# A nanobody against a proline-bearing loop of a DUF1573 protein

A proline, in a loop just after a lysine and a glutamate, lay at the centre of this site on a DUF1573 domain-containing protein from Flavobacteriales. Every structure and binding effect described here was computed, not measured.

Target sequence: MQEGAAEITFSKHEHDFGTIPEGEKAETVFEFKNTGKSALIITNAKATCGCTVPEWPKEPIAPGESGKISVIFNSKGRPGKNSKTVTLTTNTAKGKESVVIKANVTPKVKPS

Starting nanobody: EVQLVESGGGLVQPGGSLRLSCAASGGTFEILVMGWFRQAPGKEREFVAAIRLSSGKAAYADSVKGRFTISADNSKNTAYLQMNSLKPEDTAVYYCAKYSPGGGYDWGQGTLVTVSS

Computed backbone of the complex, before any changes:
């Protein structure tokens, strides 16, 4: 049944940390609204290597209500351009929803 | 393979109360969320309430907020919907649903609630 499905609308689908030095942990928050007609349920949140999702809503989110996904990118060992995907498993029509973070990581000075 | 069995429906006067129950049985129970939907004649099925079993946190449709309360008993894999201050527009078949890891809904067969003078 797809009638009255949950729908998630993010205020931004991408966050660019810009240029950060290697070893920094960068954090952003993706805000969203349940723009559907049923409770939005997020059952899992996974990110590609280098990112963690320390906080995402475990409760059902009623139609019209908002929530937040916290994402931390650990730049250690990841010099250069980085593009990482965070994937939520949801009860929306697509079943999966994603946002992207980007960073250009400058290497640390090599020890001599 | 999971079966959801609703009970507690019936005829009630406006302003009255009913308590619906939904028992989940017959399968492996990794239930994250249980909830209630309803379908009035000629209308689409609409969300009523949902509860996350691990936390007890609930969400409600605006039309029932303040009047309906969803609760759960994890030891019995049972969700309840206490419906107070019932109105004729609450007349519908009420369906229990459960949401499991991996993104699936399972539905019950429905229980009829009629609110009429």

Numbering runs sequentially along each chain, without an antibody scheme. The target's proline, Pro60, was surrounded by the nanobody's Val33 from CDR1 and Ala50, Arg52 and Ala59 from CDR2. CDR3 covered a neighbouring target patch around Ile41 and Asn91. Each round applied one or two swaps to the current lead, the best design up to that point.

## CDR3 and the surroundings of target Pro60

Round 1 changed Tyr99 to Pro in CDR3 and scored below the starting design. The tyrosine had rested against target Ile41, Thr43 and Asn91 and hydrogen-bonded to the backbone of Thr90 and Asn91. Proline offers neither that reach nor a hydroxyl, and it constrains the backbone. The variant could not be placed reliably, so any of these could have been responsible.

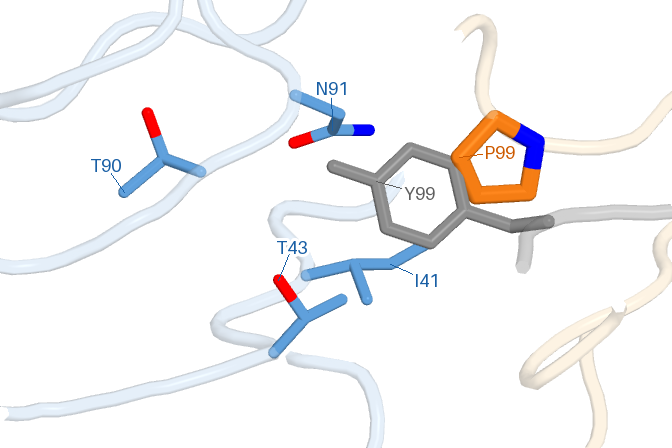
Tyr99 to Pro, with the old side chain gray, the new one orange, and target Ile41, Thr43, Thr90 and Asn91 blue. Throughout, dashed lines are the polar contacts of just the one model drawn; the text counts only contacts that most of the models share.

In round 2, Ala50 to Met in CDR2 also scored below the current lead. Alanine's methyl group had sat directly against target Pro60. No dependable binding geometry emerged with methionine, which suggested too little room for a long side chain, even a nonpolar one.

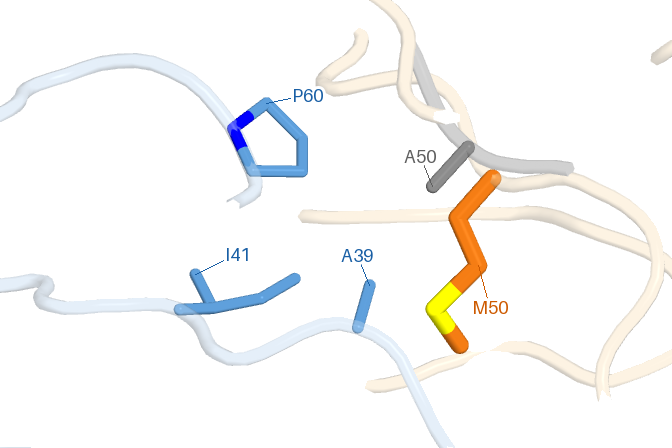
Ala50 to Met beside target Ala39, Ile41 and Pro60.

Round 3 paired Leu32 to Ile in CDR1 with Ile51 to Tyr in CDR2 and scored about level, so neither was kept. Ile32 only grazed target Thr43, where leucine had packed, and position 51 hardly reached Pro60 with either side chain. Elsewhere, binder Glu44 gained a salt bridge to target Lys37, while binder Asp62 approached the similarly charged target Glu65. Gains and losses may have cancelled.

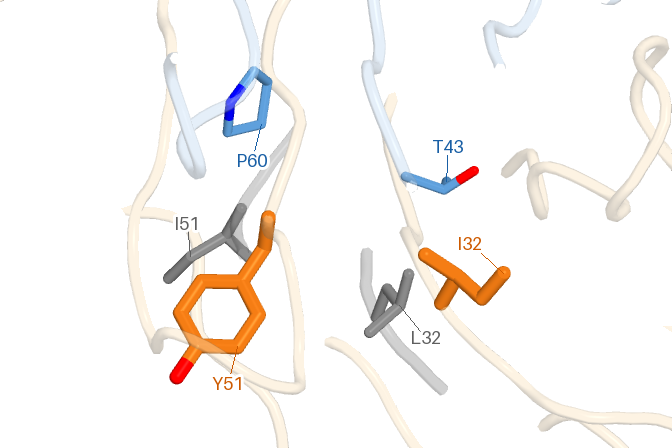
Leu32 to Ile and Ile51 to Tyr, with target Thr43 and Pro60.

Ala50 to Pro and Ile51 to Thr, combined in round 4, scored far below the current lead. Of the original pair, only Ala50 had made substantial contact with target Pro60, and the variant's placement was uncertain. Proline, lacking a backbone NH, may have distorted the base of CDR2, although its effect could not be separated from the threonine's.

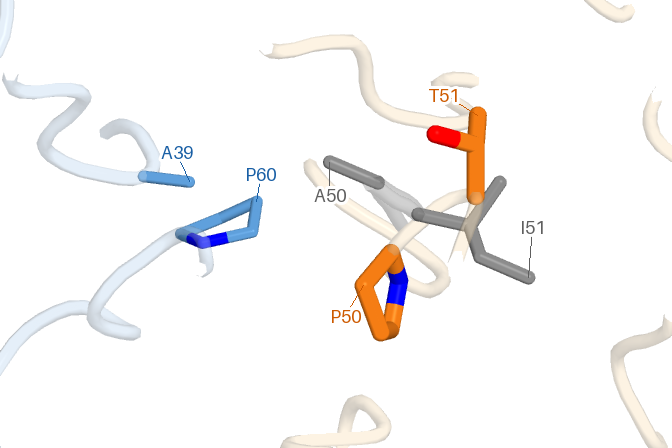
Ala50 to Pro and Ile51 to Thr near target Ala39 and Pro60.

Round 5 brought together Arg52 to Asn and Tyr99 to Gln, and the pair scored far below the current lead. Arg52 had lain against target Lys58 and Pro60 and hydrogen-bonded to the Lys58 backbone, while Tyr99 had covered the Ile41 patch. No reliable complex was predicted. Smaller polar side chains plausibly thinned the packing in both places.

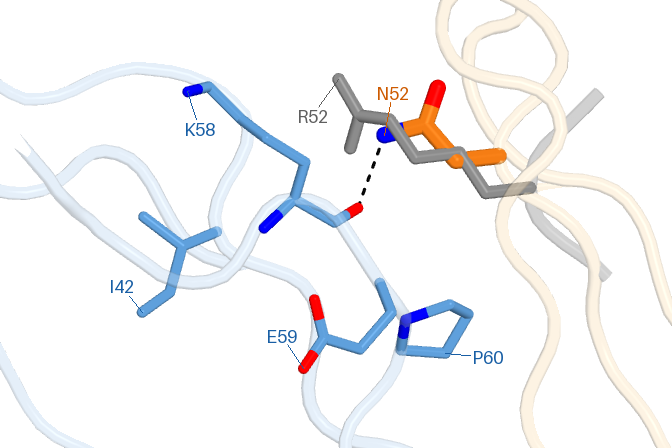
Arg52 to Asn, with target Ile42, Lys58, Glu59 and Pro60.

With Ala59 to Lys, round 6 scored far below the current lead. This CDR2 alanine had nestled against target Pro60 and Ala62. Although target Glu59 offered an opposite charge nearby, the lysine variant found no convincing fit, probably because the space suited only a small group.

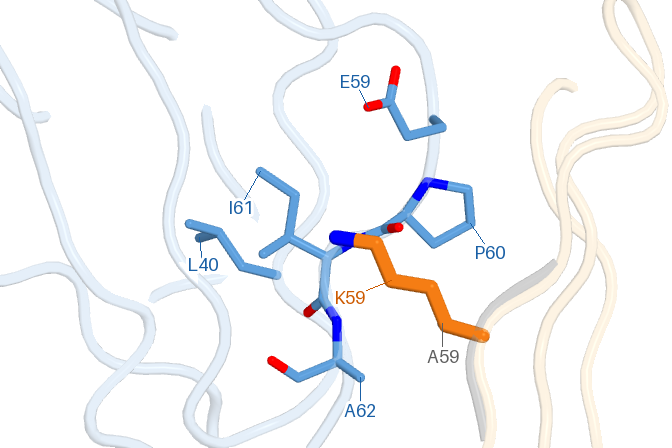
Ala59 to Lys, laid onto the earlier design's pose, with target Glu59, Pro60, Ile61 and Ala62.

## CDR1 and its CDR2 neighbours

Round 7 combined Val33 to Tyr with Ile51 to Trp and scored below the current lead. Valine had bridged target Ile41 and Pro60, whereas Ile51 had scarcely touched the target. The variant's position was unresolved, leaving it unclear whether one new ring or the combination was at fault.

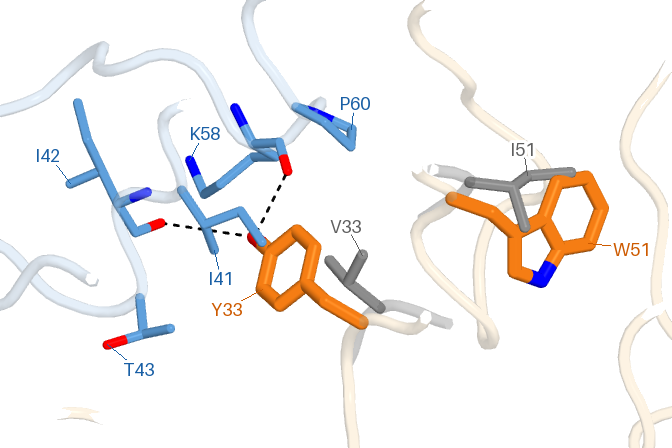
Val33 to Tyr and Ile51 to Trp, with target Ile41, Thr43, Lys58 and Pro60.

Leu32 to Val, in round 8, left the score about unchanged and was not retained. The shorter side chain lost its contact with target Thr43. Other contacts rearranged: binder Phe47 traded target Ser38 for Ala62, and binder Arg52 left Pro60 while gaining a hydrogen bond to the target's Ile42 backbone. As in round 3, packing on Thr43 appeared dispensable.

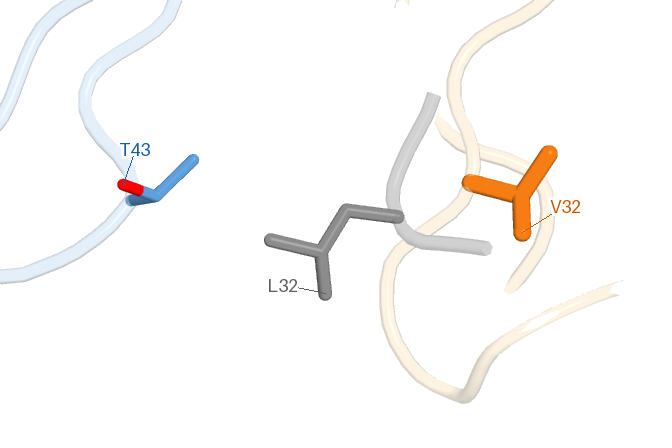
Leu32 to Val opposite target Thr43.

In round 9, Leu32 to Tyr with Ala59 to Met scored far below the current lead. Contacts with target Thr43, Pro60 and Ala62 gave way to an uncertain arrangement. Crowding at position 59 would agree with the lysine result, though the tyrosine may also have contributed.

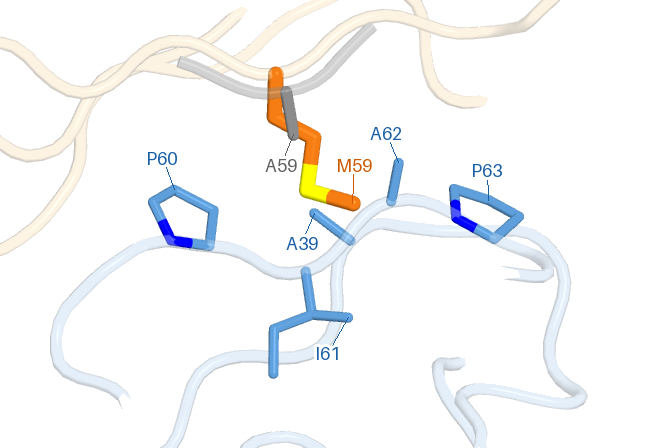
Ala59 to Met, superimposed on the earlier design's pose, near target Ala39, Pro60, Ala62 and Pro63.

Round 10 changed Arg52 to Glu, which scored far below the current lead. Arginine had donated a hydrogen bond to the backbone of target Lys58, something a charged glutamate cannot do. Repulsion from target Glu59 was another possible cost, but the variant gave no trustworthy structure in which to check either idea.

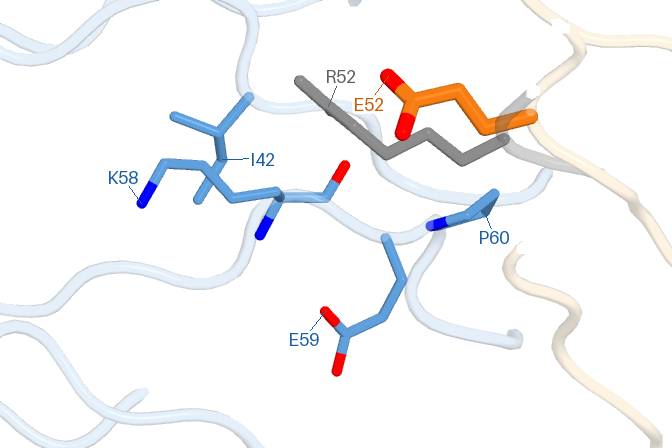
Arg52 to Glu beside target Ile42, Lys58, Glu59 and Pro60.

## The target's amino-terminal edge

Tyr105 to Lys, a CDR3 swap in round 11, scored on a par with the current lead and was set aside. Tyrosine's hydrogen bond to target Asn91 was replaced by packing and a salt bridge with target Glu3. The nanobody also shifted, and its Tyr99 stopped packing against Thr43 and Asn91. The new charge pair seemed only to offset what was lost.

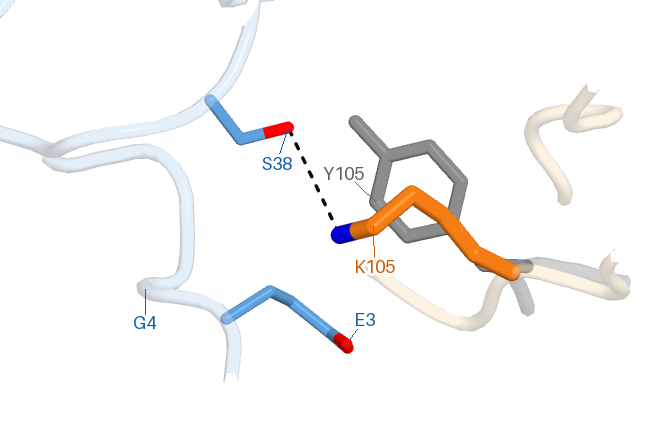
Tyr105 to Lys, with the old binder laid onto the new pose, beside target Glu3, Gly4 and Ser38.

## CDR2 along target Lys58 to Ala62

Round 12 joined Lys57 to Arg with Ala59 to Leu and scored far below the current lead. Binder Lys57 had leaned on target Glu59, and arginine preserved its charge. The branched leucine beside target Pro60 and Ala62 was therefore the likelier cause, although the swaps were not separated and the binding geometry was undetermined.

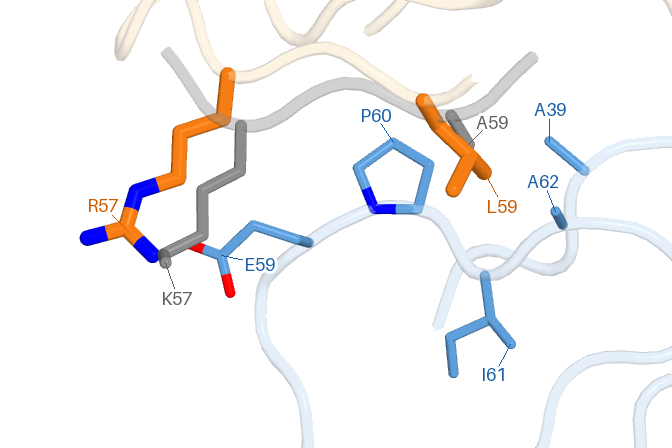
Ala59 to Leu and Lys57 to Arg, with target Glu59, Pro60, Ile61 and Ala62.

On its own, Ala59 to Arg scored far below the current lead in round 13. The close methyl contact with target Pro60 and Ala62 was removed, and no credible placement followed. Every variant enlarged here, whether charged or nonpolar, had fared badly, pointing to size as the shared problem.

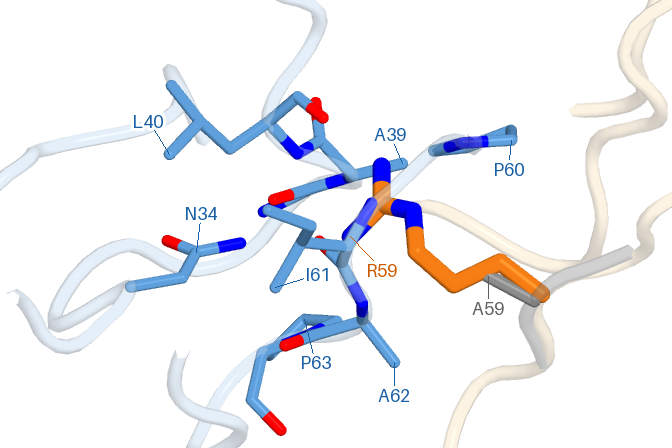
Ala59 to Arg, overlaid on the earlier design's pose, among target Ser38, Ala39, Pro60, Ala62 and Pro63.

Round 14 changed Arg52 to Gln, scored above the starting design and became the current lead. Glutamine kept the hydrogen bond to the target's Lys58 backbone and the contact with Pro60, but no longer packed against Lys58. Binder Glu44 gained a salt bridge to target Lys37 and binder Trp107 met target Met1, while Leu32 and Tyr99 released target Thr43.

Glutamine resembles glutamate in shape but is neutral and can donate hydrogen bonds, which may explain their opposite outcomes. The shorter asparagine had been tried only alongside another swap. Why glutamine surpassed arginine was not evident from the local contacts.

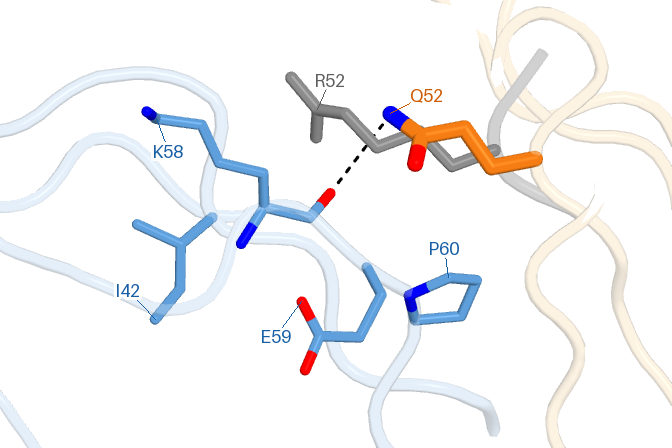
Arg52 to Gln, with target Ile42, Lys58, Glu59 and Pro60.

## The surface around target Ile41

In round 15, Val33 to Trp scored far below the current lead, which now carried Gln52. Valine had made a compact nonpolar contact with target Ile41. The tryptophan variant had no well-defined position on the target, perhaps because its fused rings were too broad for the space.

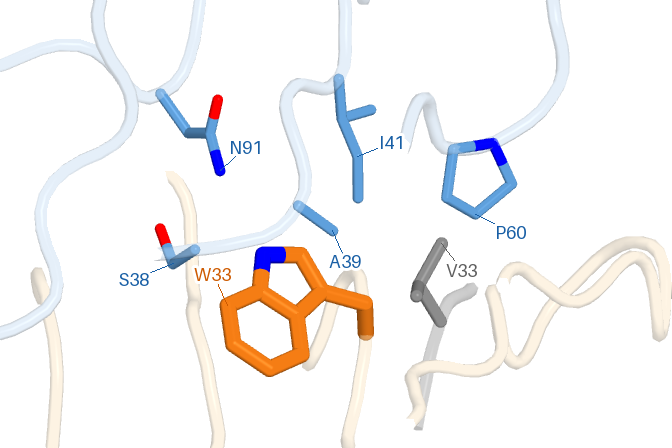
Val33 to Trp near target Ala39, Ile41, Pro60 and Asn91.

Tyr99 to Asn followed in round 16 and likewise scored far below. Tyrosine had been packing against target Ile41 and Asn91 and hydrogen-bonding to the Asn91 backbone. The asparagine variant could not be positioned with confidence. Like proline and glutamine before it, asparagine probably lacked the broad surface needed to cover Ile41.

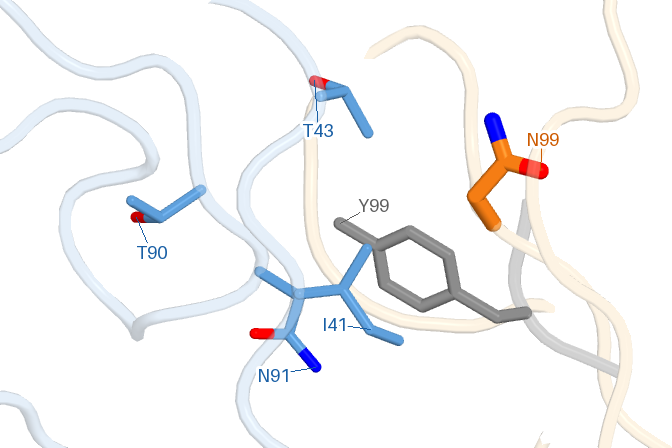
Tyr99 to Asn beside target Ile41, Thr43, Thr90 and Asn91.

Round 17 combined Val33 to Tyr with Gly104 to Leu in CDR3 and scored above the current lead, so both swaps were carried forward. Tyr33 kept valine's contact with target Ile41, extended to Thr43, Lys58 and Pro60, and hydrogen-bonded to the Lys58 backbone. Position 104 made no persistent contact before or after. Binder Gln52 moved its packing from target Pro60 to Lys58, and the salt bridge from binder Glu44 disappeared.

A single ring tipped with a hydroxyl appeared to span this surface as tryptophan could not. Yet Tyr33 was never tested alone, and Leu104 could have helped by shaping CDR3. The same tyrosine had been part of a losing pair in round 7, where Trp51 or the retained Arg52 may have interfered.

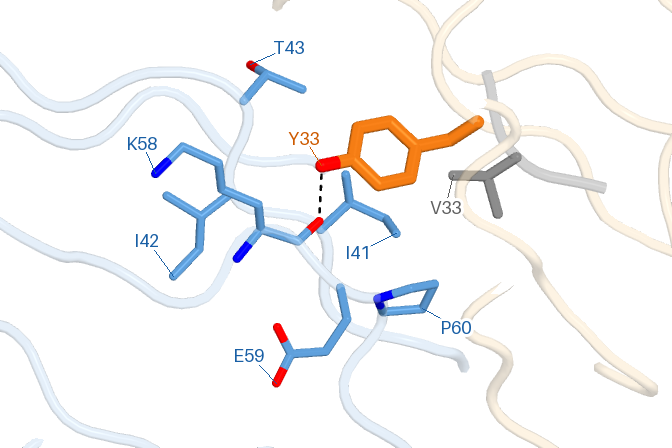
Val33 to Tyr, with target Ile41, Thr43, Lys58 and Pro60.

In round 18, Tyr99 to Phe scored far above the current lead and was kept. By then Tyr99 had lost its hydrogen bonds to the target and merely lay against Ile41 and Asn91. Phenylalanine retained the Ile41 contact. Further along CDR3, Pro101 settled against target Thr89, and Gly102 formed a backbone-to-backbone hydrogen bond with target Thr90. Binder Phe37 reached target Gly4, while binder Trp107 left Met1.

Burying a hydroxyl without a partner is costly. Removing this one may have relieved such a cost and let CDR3 lie closer, while preserving the aromatic ring that all the other replacements had discarded.

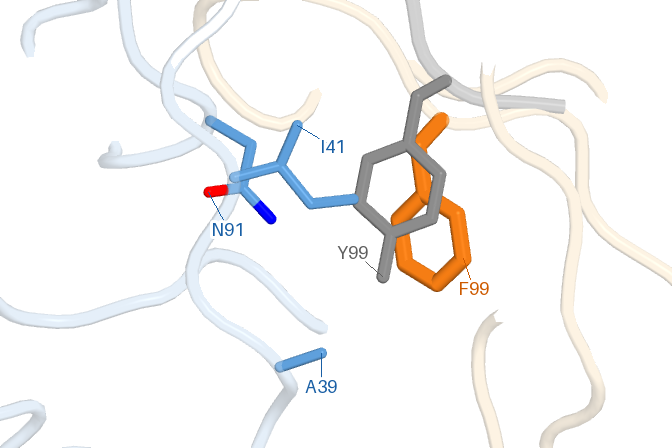
Tyr99 to Phe beside target Ala39, Ile41 and Asn91.

## The whole interface

The best design carried Tyr33, Gln52, Phe99 and Leu104. It scored far above the starting nanobody, and its interface was predicted with confidence.

Final sequence: EVQLVESGGGLVQPGGSLRLSCAASGGTFEILYMGWFRQAPGKEREFVAAIQLSSGKAAYADSVKGRFTISADNSKNTAYLQMNSLKPEDTAVYYCAKFSPGGLYDWGQGTLVTVSS

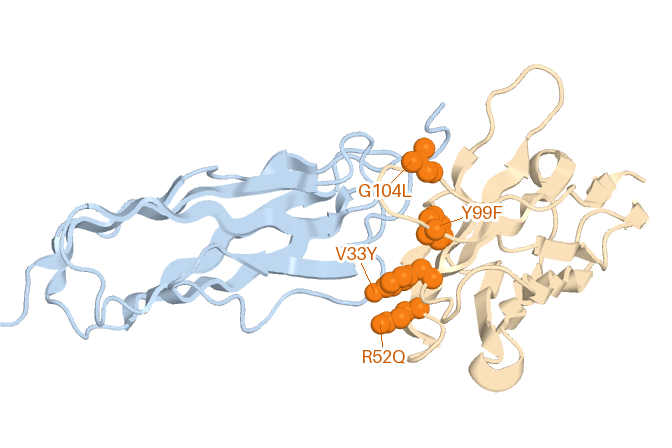
The final complex, with the target pale blue, the binder pale orange and side chains differing from the start as orange spheres.

The predictions favored a binder that enclosed target Pro60 and Ile41 and hydrogen-bonded to nearby backbone. That meant small alanines at binder positions 50 and 59, a neutral glutamine at 52, and phenylalanine at 99. Tyrosine at 33, accompanied by Leu104, linked the two target residues and in the final model supplied the bond to the Lys58 backbone, while Gln52 packed against Lys58.

Around this core, binder Phe47 covered target Ser38, Ala39 and Pro63, and binder Arg45 paired with target Glu3. In CDR3, Gly102 bonded to the backbone of target Thr90 and Thr92, Leu104 touched target Gln2, and Tyr105 bonded to target Asn91.

Modest aliphatic changes at binder position 32 and lysine at 105 made little predicted difference. The predictions disfavored designs with long side chains at 59, methionine or proline at 50, glutamate at 52, tryptophan at 33, or no aromatic ring at 99.